The target is a PIN domain protein from Spirochaetota.

Target sequence: MSFEIESKLLIQEQIKKGYFNLVWSFILDFENEENPYEDIKESVKNWKKISKEFVQPEDVIRIKANELRKKYGFGAKDSLHISCALYSQCDYLLTTDKKMIKKGLSLNHIKILNPIQFVAQMEEENDQ

Starting antibody Fv, numbered sequentially along each chain: VH: QVQLQQPGAELVRPGASVKLSCKASGYTFTDYKMNWFKQRPDQGLEWIGRINPSTRVVHYNQKFKDKAILTVDRSSSTAYMQLSSLTSEDSAVYYCTRTDSPGSGPGALHYWGQGTSVTVSS VL: DVVMTQTPLSLPVSLGDQASISCRSSQTDDPISFPPISHWYLQKPGQSPKLLIYKDSKRASGVPDRFSGSGSGTDFTLKISRVEAEDLGVYFCSQTRNYPFTFGGGTKLEIK

Modelled complex:
């Protein structure tokens, strides 16, 4: 668990330095507003402040999420997160949800990784 | 002020390789993805692929996956496309292009280089 | 692939005429594809394409208001209300919402 915390801090620092672009979405705002712990809620809002793109609700996103759910078996919220990421043409979707990562292996055009996997992959690409 | 500078022409022999450059200026290079297009005479534009300079992730058109390799040099703000095993079908003008939005989803191609004319002749 | 089909391929006009160019996108059942949104470009001889209209109907900076675009579903249209000499060239429609990004085959606007 401490390695995941260190990976998230490294990723946040790289975004603040401009090495990565963070995309935020209406689904992330909705989930954070349900959080009962105000210090965690505020910490999540700091991630939003460093994002460069915000995905708004649109019918095409919802329709695509339903198609993803039916074809790949993602949960309803997971399908919305993936639909937003596909809509904004993200390279990566970062999650700790192991089922989402496993199911996402069959998707083209986006990689679904956890933060540790992401950091490890970034270290390999920096060696090239 | 956004500029994408490409060399004007390359003459190459069949079977050789060529590495085309696209020097970006007037913006933060890692904020925007770079696209590459092929245009042959009397034909439309074909998308070759797109590279994200920040992640170095490339999305290729499947038609070009064995023909083109997209790379970047962040320190010089330059995108490259290497074309291999050249044939007469590769004779074309090649463009680099960029959208107006960082990270952009369904965006238009607002900025175009002047194009590099590649001629493959025996 | 989302195929963009342009008509007509050649459009001869007199100066001052209205011109209309159509573009139709193909359907796909791919679950990761989105309904397309159109963009329009003009390419003059010896030049790179220049953006005219994006997201169906928005004019790019510096584009005269005689250019207008519209789109619904899979059907997209570019109109020029009064053709001027500087409007001559090849017009392309495109979409970038789906991989691969695709262009129509072009419409040559030329003087009779």
């Amino acid at each position: 668990m401490s390695f995941e915390i260190e990976s998230k801090l490294l990723i946040q620092e790289q975004i603040k330095k401009g090495y990565f672009n963070l995309v935020w979405s209406f689904i992330l705002d909705f989930e954070n507003e349900e959080n009962p712990y105000e210090d965690i809620k505020e910490s999540v809002k700091n991630w939003k402040k460093i994002s460069k793109e915000f995905v708004q609700p649109e019918d095409v996103i919802r329709i695509k999420a339903n198609e993803l759910r039916k074809k790949y078996g993602f949960g309803a919220k997971d399908s919305l997160h993936i639909s937003c990421a596909l809509y904004s043409q993200c390279d990566y979707l970062l999650t700790t949800d192991k089922k989402m990562i496993k199911k996402g292996l069959s998707l083209n055009h986006i990689k679904i990784l956890n933060p540790i996997q992401f950091v490890a992959q970034m270290e390999e690409e920096n060696d090239q | 002020q956004v500029q994408l500078q490409q060399p004007g022409a390359e003459l190459v022999r069949p079977g050789a390789s060529v590495k085309l450059s696209c020097k970006a200026s007037g913006y933060t290079f890692t904020d925007y993805k770079m696209n590459w297009f092929k245009q042959r005479p009397d034909q439309g534009l074909e998308w070759i692929g797109r590279i994200n300079p920040s992640t170095r992730v490339v999305h290729y058109n499947q038609k070009f996956k064995d023909k083109a390799i997209l790379t970047v040099d962040r320190s010089s703000s330059t995108a490259y496309m290497q074309l291999s095993s050249l044939t007469s079908e590769d004779s074309a003008v090649y463009y680099c292009t960029r959208t107006d939005s960082p990270g952009s989803g369904p965006g238009a191609l607002h900025y175009w280089g002047q194009g590099t004319s590649v001629t493959v002749s025996s | 692939d989302v195929v963009m089909t342009q008509t007509p391929l050649s459009l001869p006009v007199s100066l001052g005429d209205q011109a209309s160019i159509s573009c139709r996108s193909s359907q796909t059942d791919d679950p990761i594809s989105f309904p397309p949104i159109s963009h329009w470009y003009l390419q003059k001889p010896g030049q790179s394409p220049k953006l005219l209209i994006y997201k169906d109907s928005k004019r790019a900076s510096g584009v005269p208001d005689r250019f207008s675009g519209s789109g619904s579903g899979t059907d997209f249209t570019l109109k020029i209300s009064r053709v001027e000499a500087e409007d001559l060239g090849v017009y392309f429609c495109s979409q970038t919402r789906n991989y691969p990004f695709t262009f129509g085959g072009g419409t040559k606007l030329e003087i009779k």

All structures and binding changes described here are computational predictions, not measurements.

## Round 1: heavy-chain position 33

Heavy-chain K33H replaces a CDR-H1 lysine that hydrogen bonds to the backbone of target Gln89. Predicted affinity rises, and the variant becomes the baseline.

The histidine only grazes target Gln89, while heavy-chain Asp31 and Ser54 now pack against target Lys52 and Phe20, respectively. The shorter side chain may let the neighbouring loops settle closer, repaying the lost hydrogen bond.

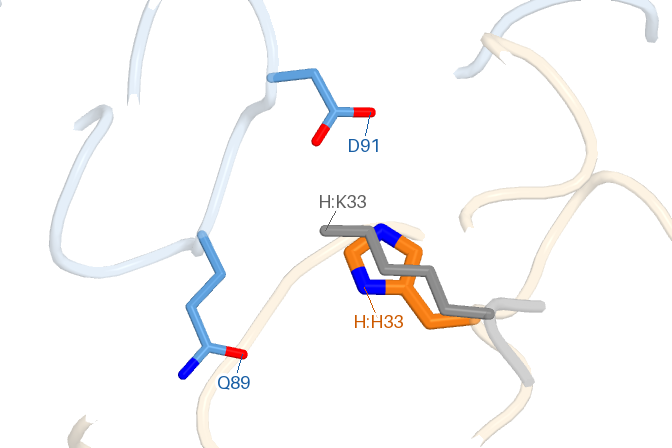
Heavy-chain K33H, with the old side chain in gray, the new one in orange, and target Gln89 and Asp91 in blue. Throughout, dashed lines are the polar contacts of just the one model drawn; some don't hold up in repeat predictions, and the text doesn't count them.

## Round 2: the heavy-chain loops and CDR-L1

Heavy-chain D31Y, R56H and G103D come with light-chain I32N. Heavy-chain Asp31 forms a salt bridge with target Lys52, heavy-chain Arg56 brushes target Asn126, and heavy-chain Gly103 lies beside target Asn21 and Glu53. Light-chain Ile32 rests against target Leu86 and His109. Predicted affinity falls sharply, so the baseline stays.

The tyrosine still packs against target Lys52 but cannot pair with its charge, and the asparagine loses the isoleucine's packing. The new aspartate puts a negative charge beside target Glu53. Any of these could contribute to the loss.

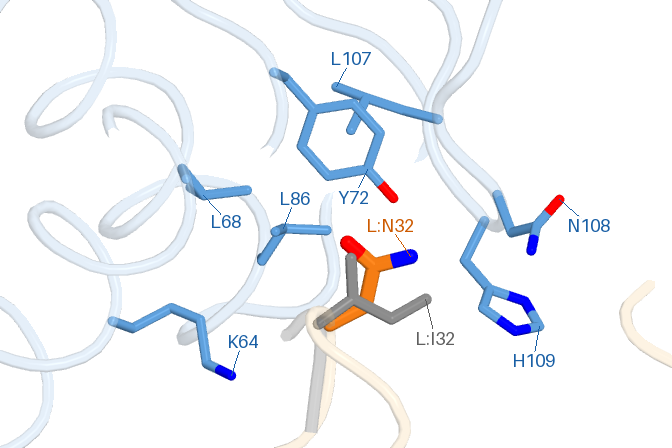
Light-chain I32N among target Lys64, Leu68, Leu86 and His109.

## Round 3: CDR-H3 and CDR-L3

This round combines heavy-chain S104R, G105T and P106N with light-chain R97L. The old serine hydrogen bonds with target Glu53 and Ser88, the glycine pairs backbone to backbone with target Ser88, and the proline lies against target Tyr87. Light-chain Arg97 makes only glancing contacts around that tyrosine. Predicted affinity decreases, and the set is dropped.

The new threonine bonds to target Ser88, and both the asparagine and the leucine engage target Tyr87. Heavy-chain Arg104, however, loses the serine's hydrogen bonds. That loss, or removal of the rigid proline, may outweigh the gains.

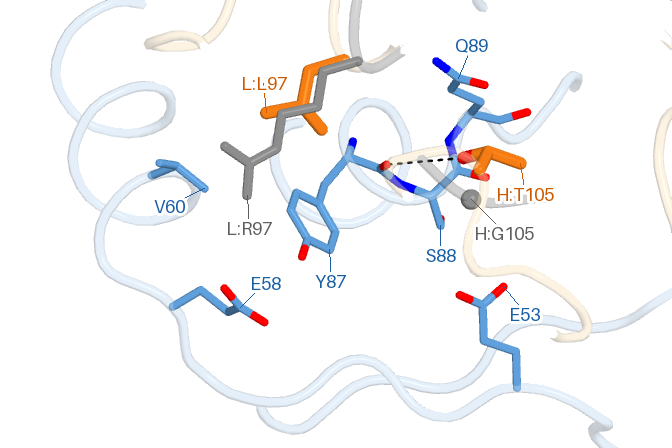
Heavy-chain G105T and light-chain R97L near target Tyr87, Ser88 and Gln89.

## Round 4: light-chain position 32

Light-chain I32D puts an acid in place of the isoleucine that touches target Leu86 and His109. Predicted affinity is essentially unchanged, and the baseline keeps isoleucine.

The aspartate hydrogen bonds to the backbone of target Asn108 and His109, and to the latter's side chain. Meanwhile, packing is lost at target Phe20 and Gln89. Those losses, with the cost of stripping water from a carboxylate, may cancel the new bonds.

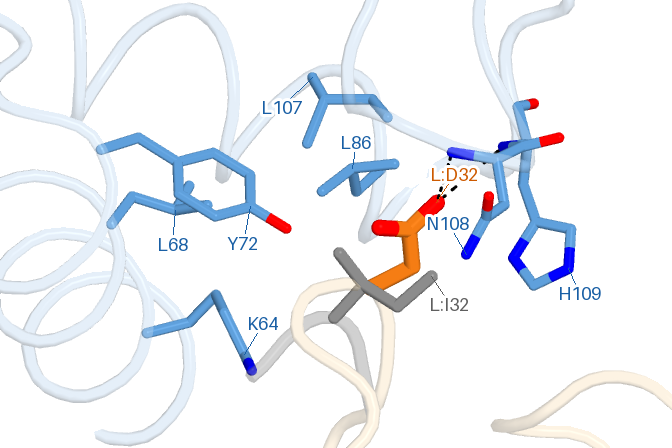
Light-chain I32D beside target Leu86, Leu107, Asn108 and His109.

## Round 5: heavy-chain position 106

Heavy-chain P106N, now tested alone, removes the proline resting on target Tyr87. Predicted affinity falls, so the proline stays.

The asparagine scarcely reaches the tyrosine. Proline probably suits this spot because it offers the aromatic ring a nonpolar surface while restraining the loop. This mutation could also account for some of the decrease in round 3.

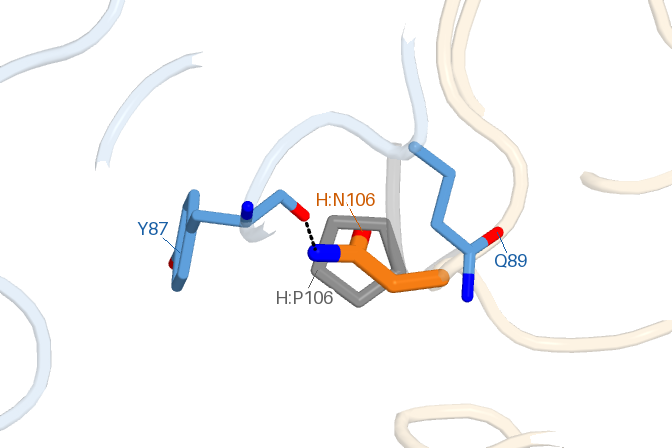
Heavy-chain P106N with target Tyr87 and Gln89.

## Round 6: heavy-chain position 103

Heavy-chain G103E adds an acidic side chain where glycine lightly contacts target Asn21 and Glu53. The result is a large decrease in predicted affinity, and the mutation is discarded.

The model cannot place this variant reliably, so its contacts are unknown. Repulsion from target Glu53 is plausible, echoing the aspartate in round 2, although crowding could also matter.

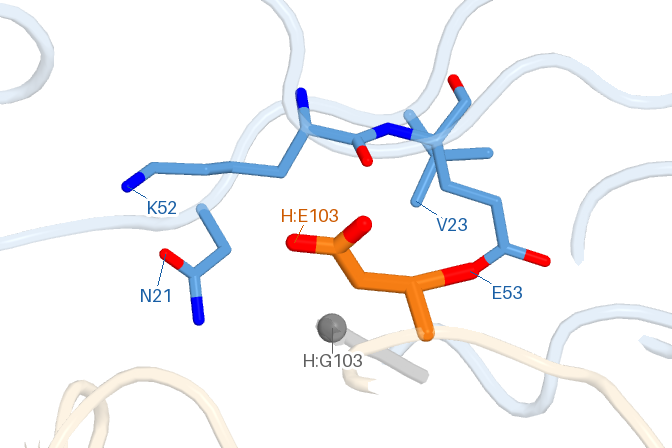
Heavy-chain G103E with target Asn21, Val23, Lys52 and Glu53.

## Round 7: light-chain position 34

Light-chain F34L changes the CDR-L1 phenylalanine that nestles among target Val60, Lys64, Leu86 and Tyr87. Predicted affinity falls steeply, and phenylalanine is retained.

No dependable bound structure emerges. Since leucine is also hydrophobic, the result suggests that this largely nonpolar helical patch needs the breadth or flat shape of the ring.

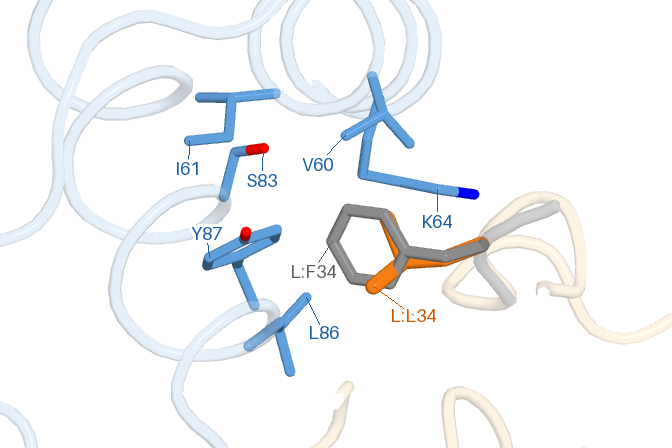
Light-chain F34L with target Val60, Lys64, Leu86 and Tyr87.

## Round 8: CDR-H1, CDR-H2 and CDR-L1

Heavy-chain D31N and R56L accompany light-chain D30T and F34P. The heavy-chain aspartate pairs with target Lys52, and the arginine skims target Asn126. The light-chain aspartate grazes target Lys64, while the phenylalanine covers the patch just described. Predicted affinity decreases greatly, leaving the baseline in place.

Again the binding arrangement is uncertain. Round 7 makes the missing phenylalanine a likely cause, and proline may also distort the loop, but the other mutations cannot be cleared.

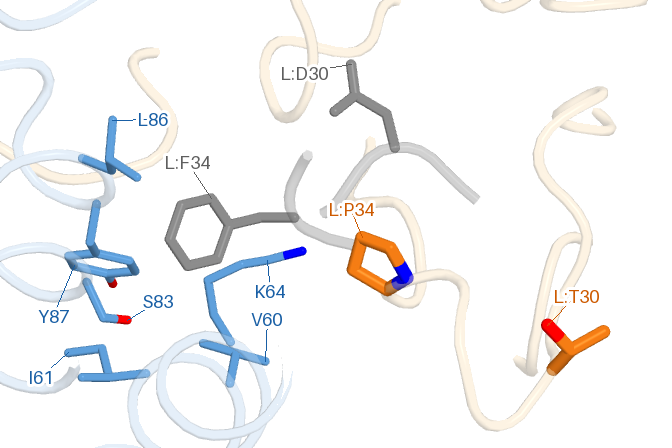
Light-chain F34P and D30T, laid onto the earlier design's pose, near target Val60, Lys64, Leu86 and Tyr87.

## Round 9: CDR-H2 and CDR-L3

The mutations are heavy-chain S54G and V57E with light-chain F101L. The serine packs against target Phe20, the valine against target Asp91 and Tyr92, and the phenylalanine against target Gln89. A steep fall in predicted affinity follows, and none is kept.

There is no trustworthy structure to explain it. Glutamate might be repelled by target Asp91, and the other two mutations remove packing surface, but their effects cannot be separated.

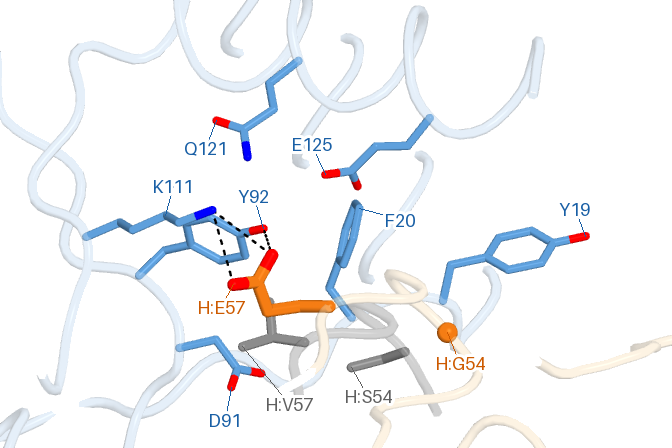
Heavy-chain V57E and S54G with target Phe20, Asp91 and Tyr92.

## Round 10: heavy-chain position 55

Heavy-chain T55V alters a CDR-H2 threonine that sits against target Phe20, Asp91 and Tyr92 and hydrogen bonds to the aspartate. Predicted affinity decreases, and threonine remains.

Valine preserves that packing and also reaches target Met122, but has no hydroxyl to offer target Asp91. Heavy-chain Ser54 also loses its packing against target Phe20. Because threonine and valine are so alike in shape, the missing hydrogen bond is the likeliest explanation.

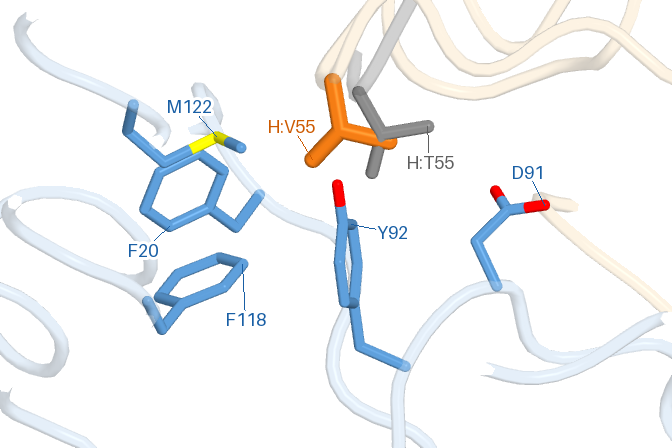
Heavy-chain T55V among target Phe20, Asp91, Tyr92 and Met122.

## Round 11: both CDR3 loops

Heavy-chain P102G and G103A are combined with light-chain R97L. All the old residues make only faint contacts: the proline with target Lys52 and Glu53, the glycine with target Asn21 and Glu53, and the arginine with target Glu58, Val60, Tyr87 and Gln89. Predicted affinity increases, and all three mutations enter the baseline.

The leucine packs against target Tyr87, whereas the new glycine has no persistent contact and the alanine only skims target Glu53. Heavy-chain His59 gains a hydrogen bond to the backbone of target His109, and light-chain Ile32 takes over from its neighbour Pro31 in bonding to target Lys64. Some contact with target Phe20 and Asn21 is lost. Nonpolar packing on the tyrosine and a reshaped CDR-H3 may both help, though neither is isolated.

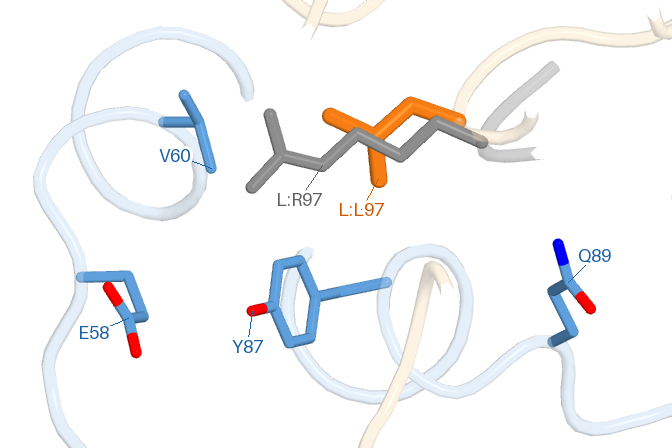
Light-chain R97L with target Glu58, Val60, Tyr87 and Gln89.

## Round 12: light-chain position 32 revisited

Light-chain I32D returns on the new baseline, where the isoleucine lies against target Lys64, Leu68 and Tyr72 and bonds to the lysine through its backbone. Predicted affinity holds about steady, so isoleucine stays.

The aspartate again bonds to the backbone of target Asn108 and His109, while heavy-chain His59 loses its own bond there. Light-chain Pro31 and Ser33 pick up backbone bonds to target Lys64. The loop seems to exchange one set of contacts for another of similar worth.

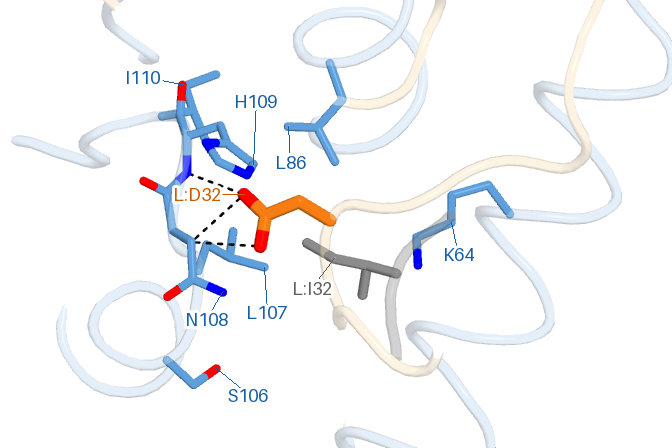
Light-chain I32D near target Lys64, Leu107, Asn108 and His109.

## Round 13: light-chain position 97

Light-chain L97I moves the branch point of the side chain lying against target Tyr87. There is little change in predicted affinity, and the baseline keeps leucine.

Isoleucine packs against the same tyrosine, with some reshuffling of contacts around target Lys64 and His109. Either medium-sized aliphatic residue appears to fit.

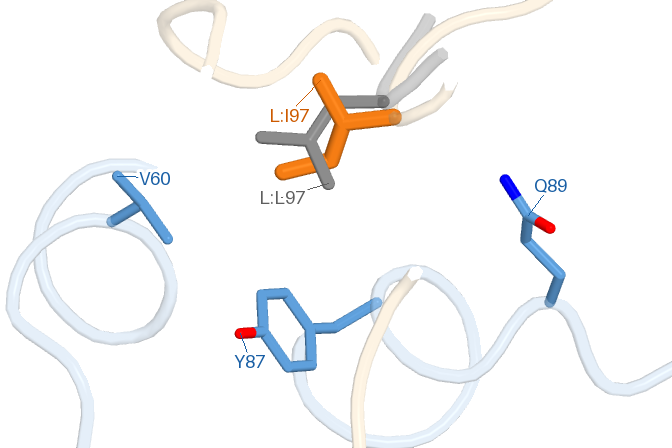
Light-chain L97I beside target Val60, Tyr87 and Gln89.

## Round 14: CDR-H2 and CDR-L1

Heavy-chain S54R and V57M come with light-chain S33R. The heavy-chain serine lightly touches target Tyr19, Phe20 and Asn21, and the valine rests on target Asp91 and Tyr92. The light-chain serine brushes target Lys64 and Glu67. Predicted affinity falls far below the baseline, and the set is rejected.

Heavy-chain Arg54 hydrogen bonds to target Gly18 and Asn21 but brings its positive charge close to target Lys52. The methionine extends the valine's packing to target Lys111, and light-chain Arg33 remains marginal. Charge repulsion may outweigh the added contacts, although no single mutation can be blamed.

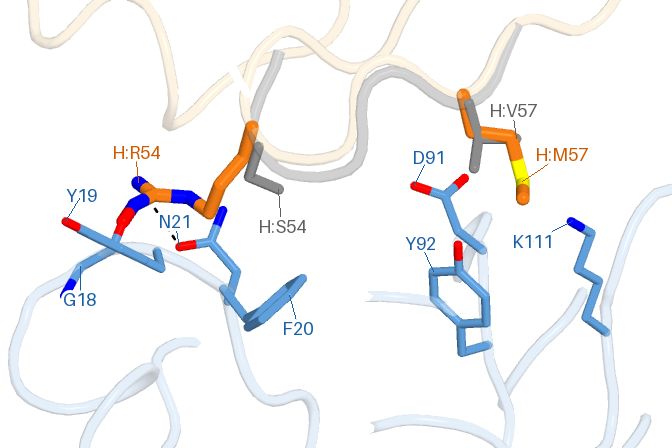
Heavy-chain S54R and V57M with target Gly18, Phe20, Asn21, Asp91 and Tyr92.

## Round 15: CDR-H1 and both CDR3 loops

Heavy-chain D31S, G102N and S104H join light-chain F101Y. The aspartate forms a salt bridge with target Lys52, and the glycine has no lasting contact. The old serine grazes target Glu53 and Tyr87, and the phenylalanine now only brushes target Gln89. Predicted affinity rises, making this variant the baseline.

Light-chain Tyr101 hydrogen bonds to target Gln89, presumably through its added hydroxyl. Heavy-chain Arg50 also bonds to that glutamine, giving up a salt bridge with target Asp91. Heavy-chain Asn102 packs against target Ser88 and bonds through its backbone to target Glu53. Heavy-chain Ser31 rests against target Lys52, while heavy-chain His104 stays peripheral. The new hydrogen bonds plausibly outweigh the lost charge pairs, but the credit belongs to the group.

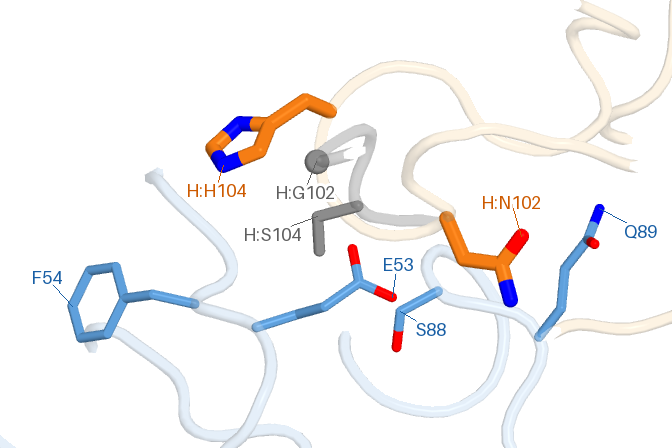
Heavy-chain G102N and S104H, with the old binder laid onto the new pose, near target Glu53, Phe54, Ser88 and Gln89.

## Round 16: three serines and an arginine

Heavy-chain S31G, R50A and S101A are tested with light-chain S33L. Heavy-chain Ser31 touches target Lys52, while the other old residues hydrogen bond to target Gln89, Glu53 and Glu67, respectively. Predicted affinity decreases sharply, and the baseline stands.

Those contacts fade or vanish, and heavy-chain Asn102 loses its hold on target Glu53 and Ser88. Heavy-chain His33 and His59 gain bonds to target Asp91, apparently without making up the difference. Dismantling the polar network around target Gln89 and Glu53 is the probable cause.

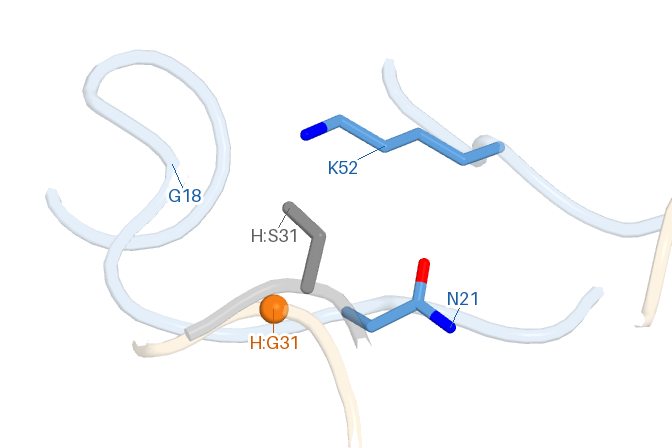
Heavy-chain S31G with target Gly18, Asn21 and Lys52.

## Round 17: light-chain position 97 revisited

Light-chain L97W puts tryptophan where leucine packs against target Tyr87. The fall in predicted affinity is large, so leucine is kept.

The tryptophan finds no stable contact with the target. Heavy-chain Arg50 swaps target Gln89 for Asp91, and heavy-chain Thr30 loses its backbone bond to target Asn21. Since leucine and isoleucine both fit, the indole is probably too bulky and shifts the surrounding interface.

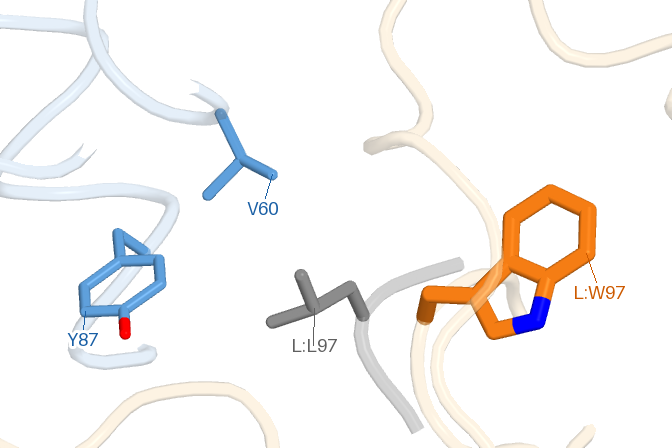
Light-chain L97W with target Val60 and Tyr87.

## The resulting design and what the target favors

The best design comes from round 15, with predicted affinity far above that of the start. It carries heavy-chain D31S, K33H, P102N, G103A and S104H, together with light-chain R97L and F101Y.

Final sequence: VH: QVQLQQPGAELVRPGASVKLSCKASGYTFTSYHMNWFKQRPDQGLEWIGRINPSTRVVHYNQKFKDKAILTVDRSSSTAYMQLSSLTSEDSAVYYCTRTDSNAHGPGALHYWGQGTSVTVSS VL: DVVMTQTPLSLPVSLGDQASISCRSSQTDDPISFPPISHWYLQKPGQSPKLLIYKDSKRASGVPDRFSGSGSGTDFTLKISRVEAEDLGVYFCSQTLNYPYTFGGGTKLEIK

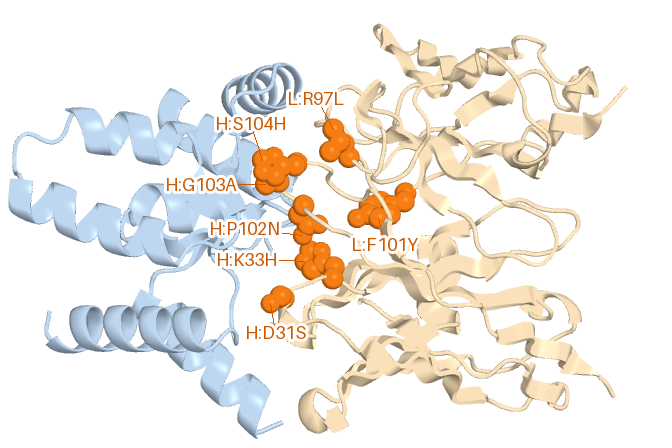
The whole final complex, with the target in pale blue, the binder in pale orange, and side chains that differ from the start as orange spheres.

The predictions favor well-fitted nonpolar cover over target Val60, Leu86 and Tyr87. Single mutations support phenylalanine at light-chain 34, proline at heavy-chain 106, and leucine or isoleucine at light-chain 97. Light-chain 32 is more tolerant, accepting isoleucine or aspartate about equally.

Around target Gln89 and Asp91, they favor polar partners. Threonine at heavy-chain 55 and histidine at heavy-chain 33 each have direct support. Heavy-chain Arg50 and light-chain Tyr101, which bond to target Gln89, are supported only by grouped mutations, as are heavy-chain Ser101 and Asn102 at target Glu53. Heavy-chain 103 appears best kept small and uncharged.

The predictions argue against losing the ring at light-chain 34 or the hydroxyl at heavy-chain 55, and against tryptophan-sized bulk at light-chain 97. They also disfavor an acid beside target Glu53 and, less certainly, an acid beside target Asp91 or a base beside target Lys52. Added contacts alone do not reliably raise predicted affinity here: the side chain's size and charge must also suit the site.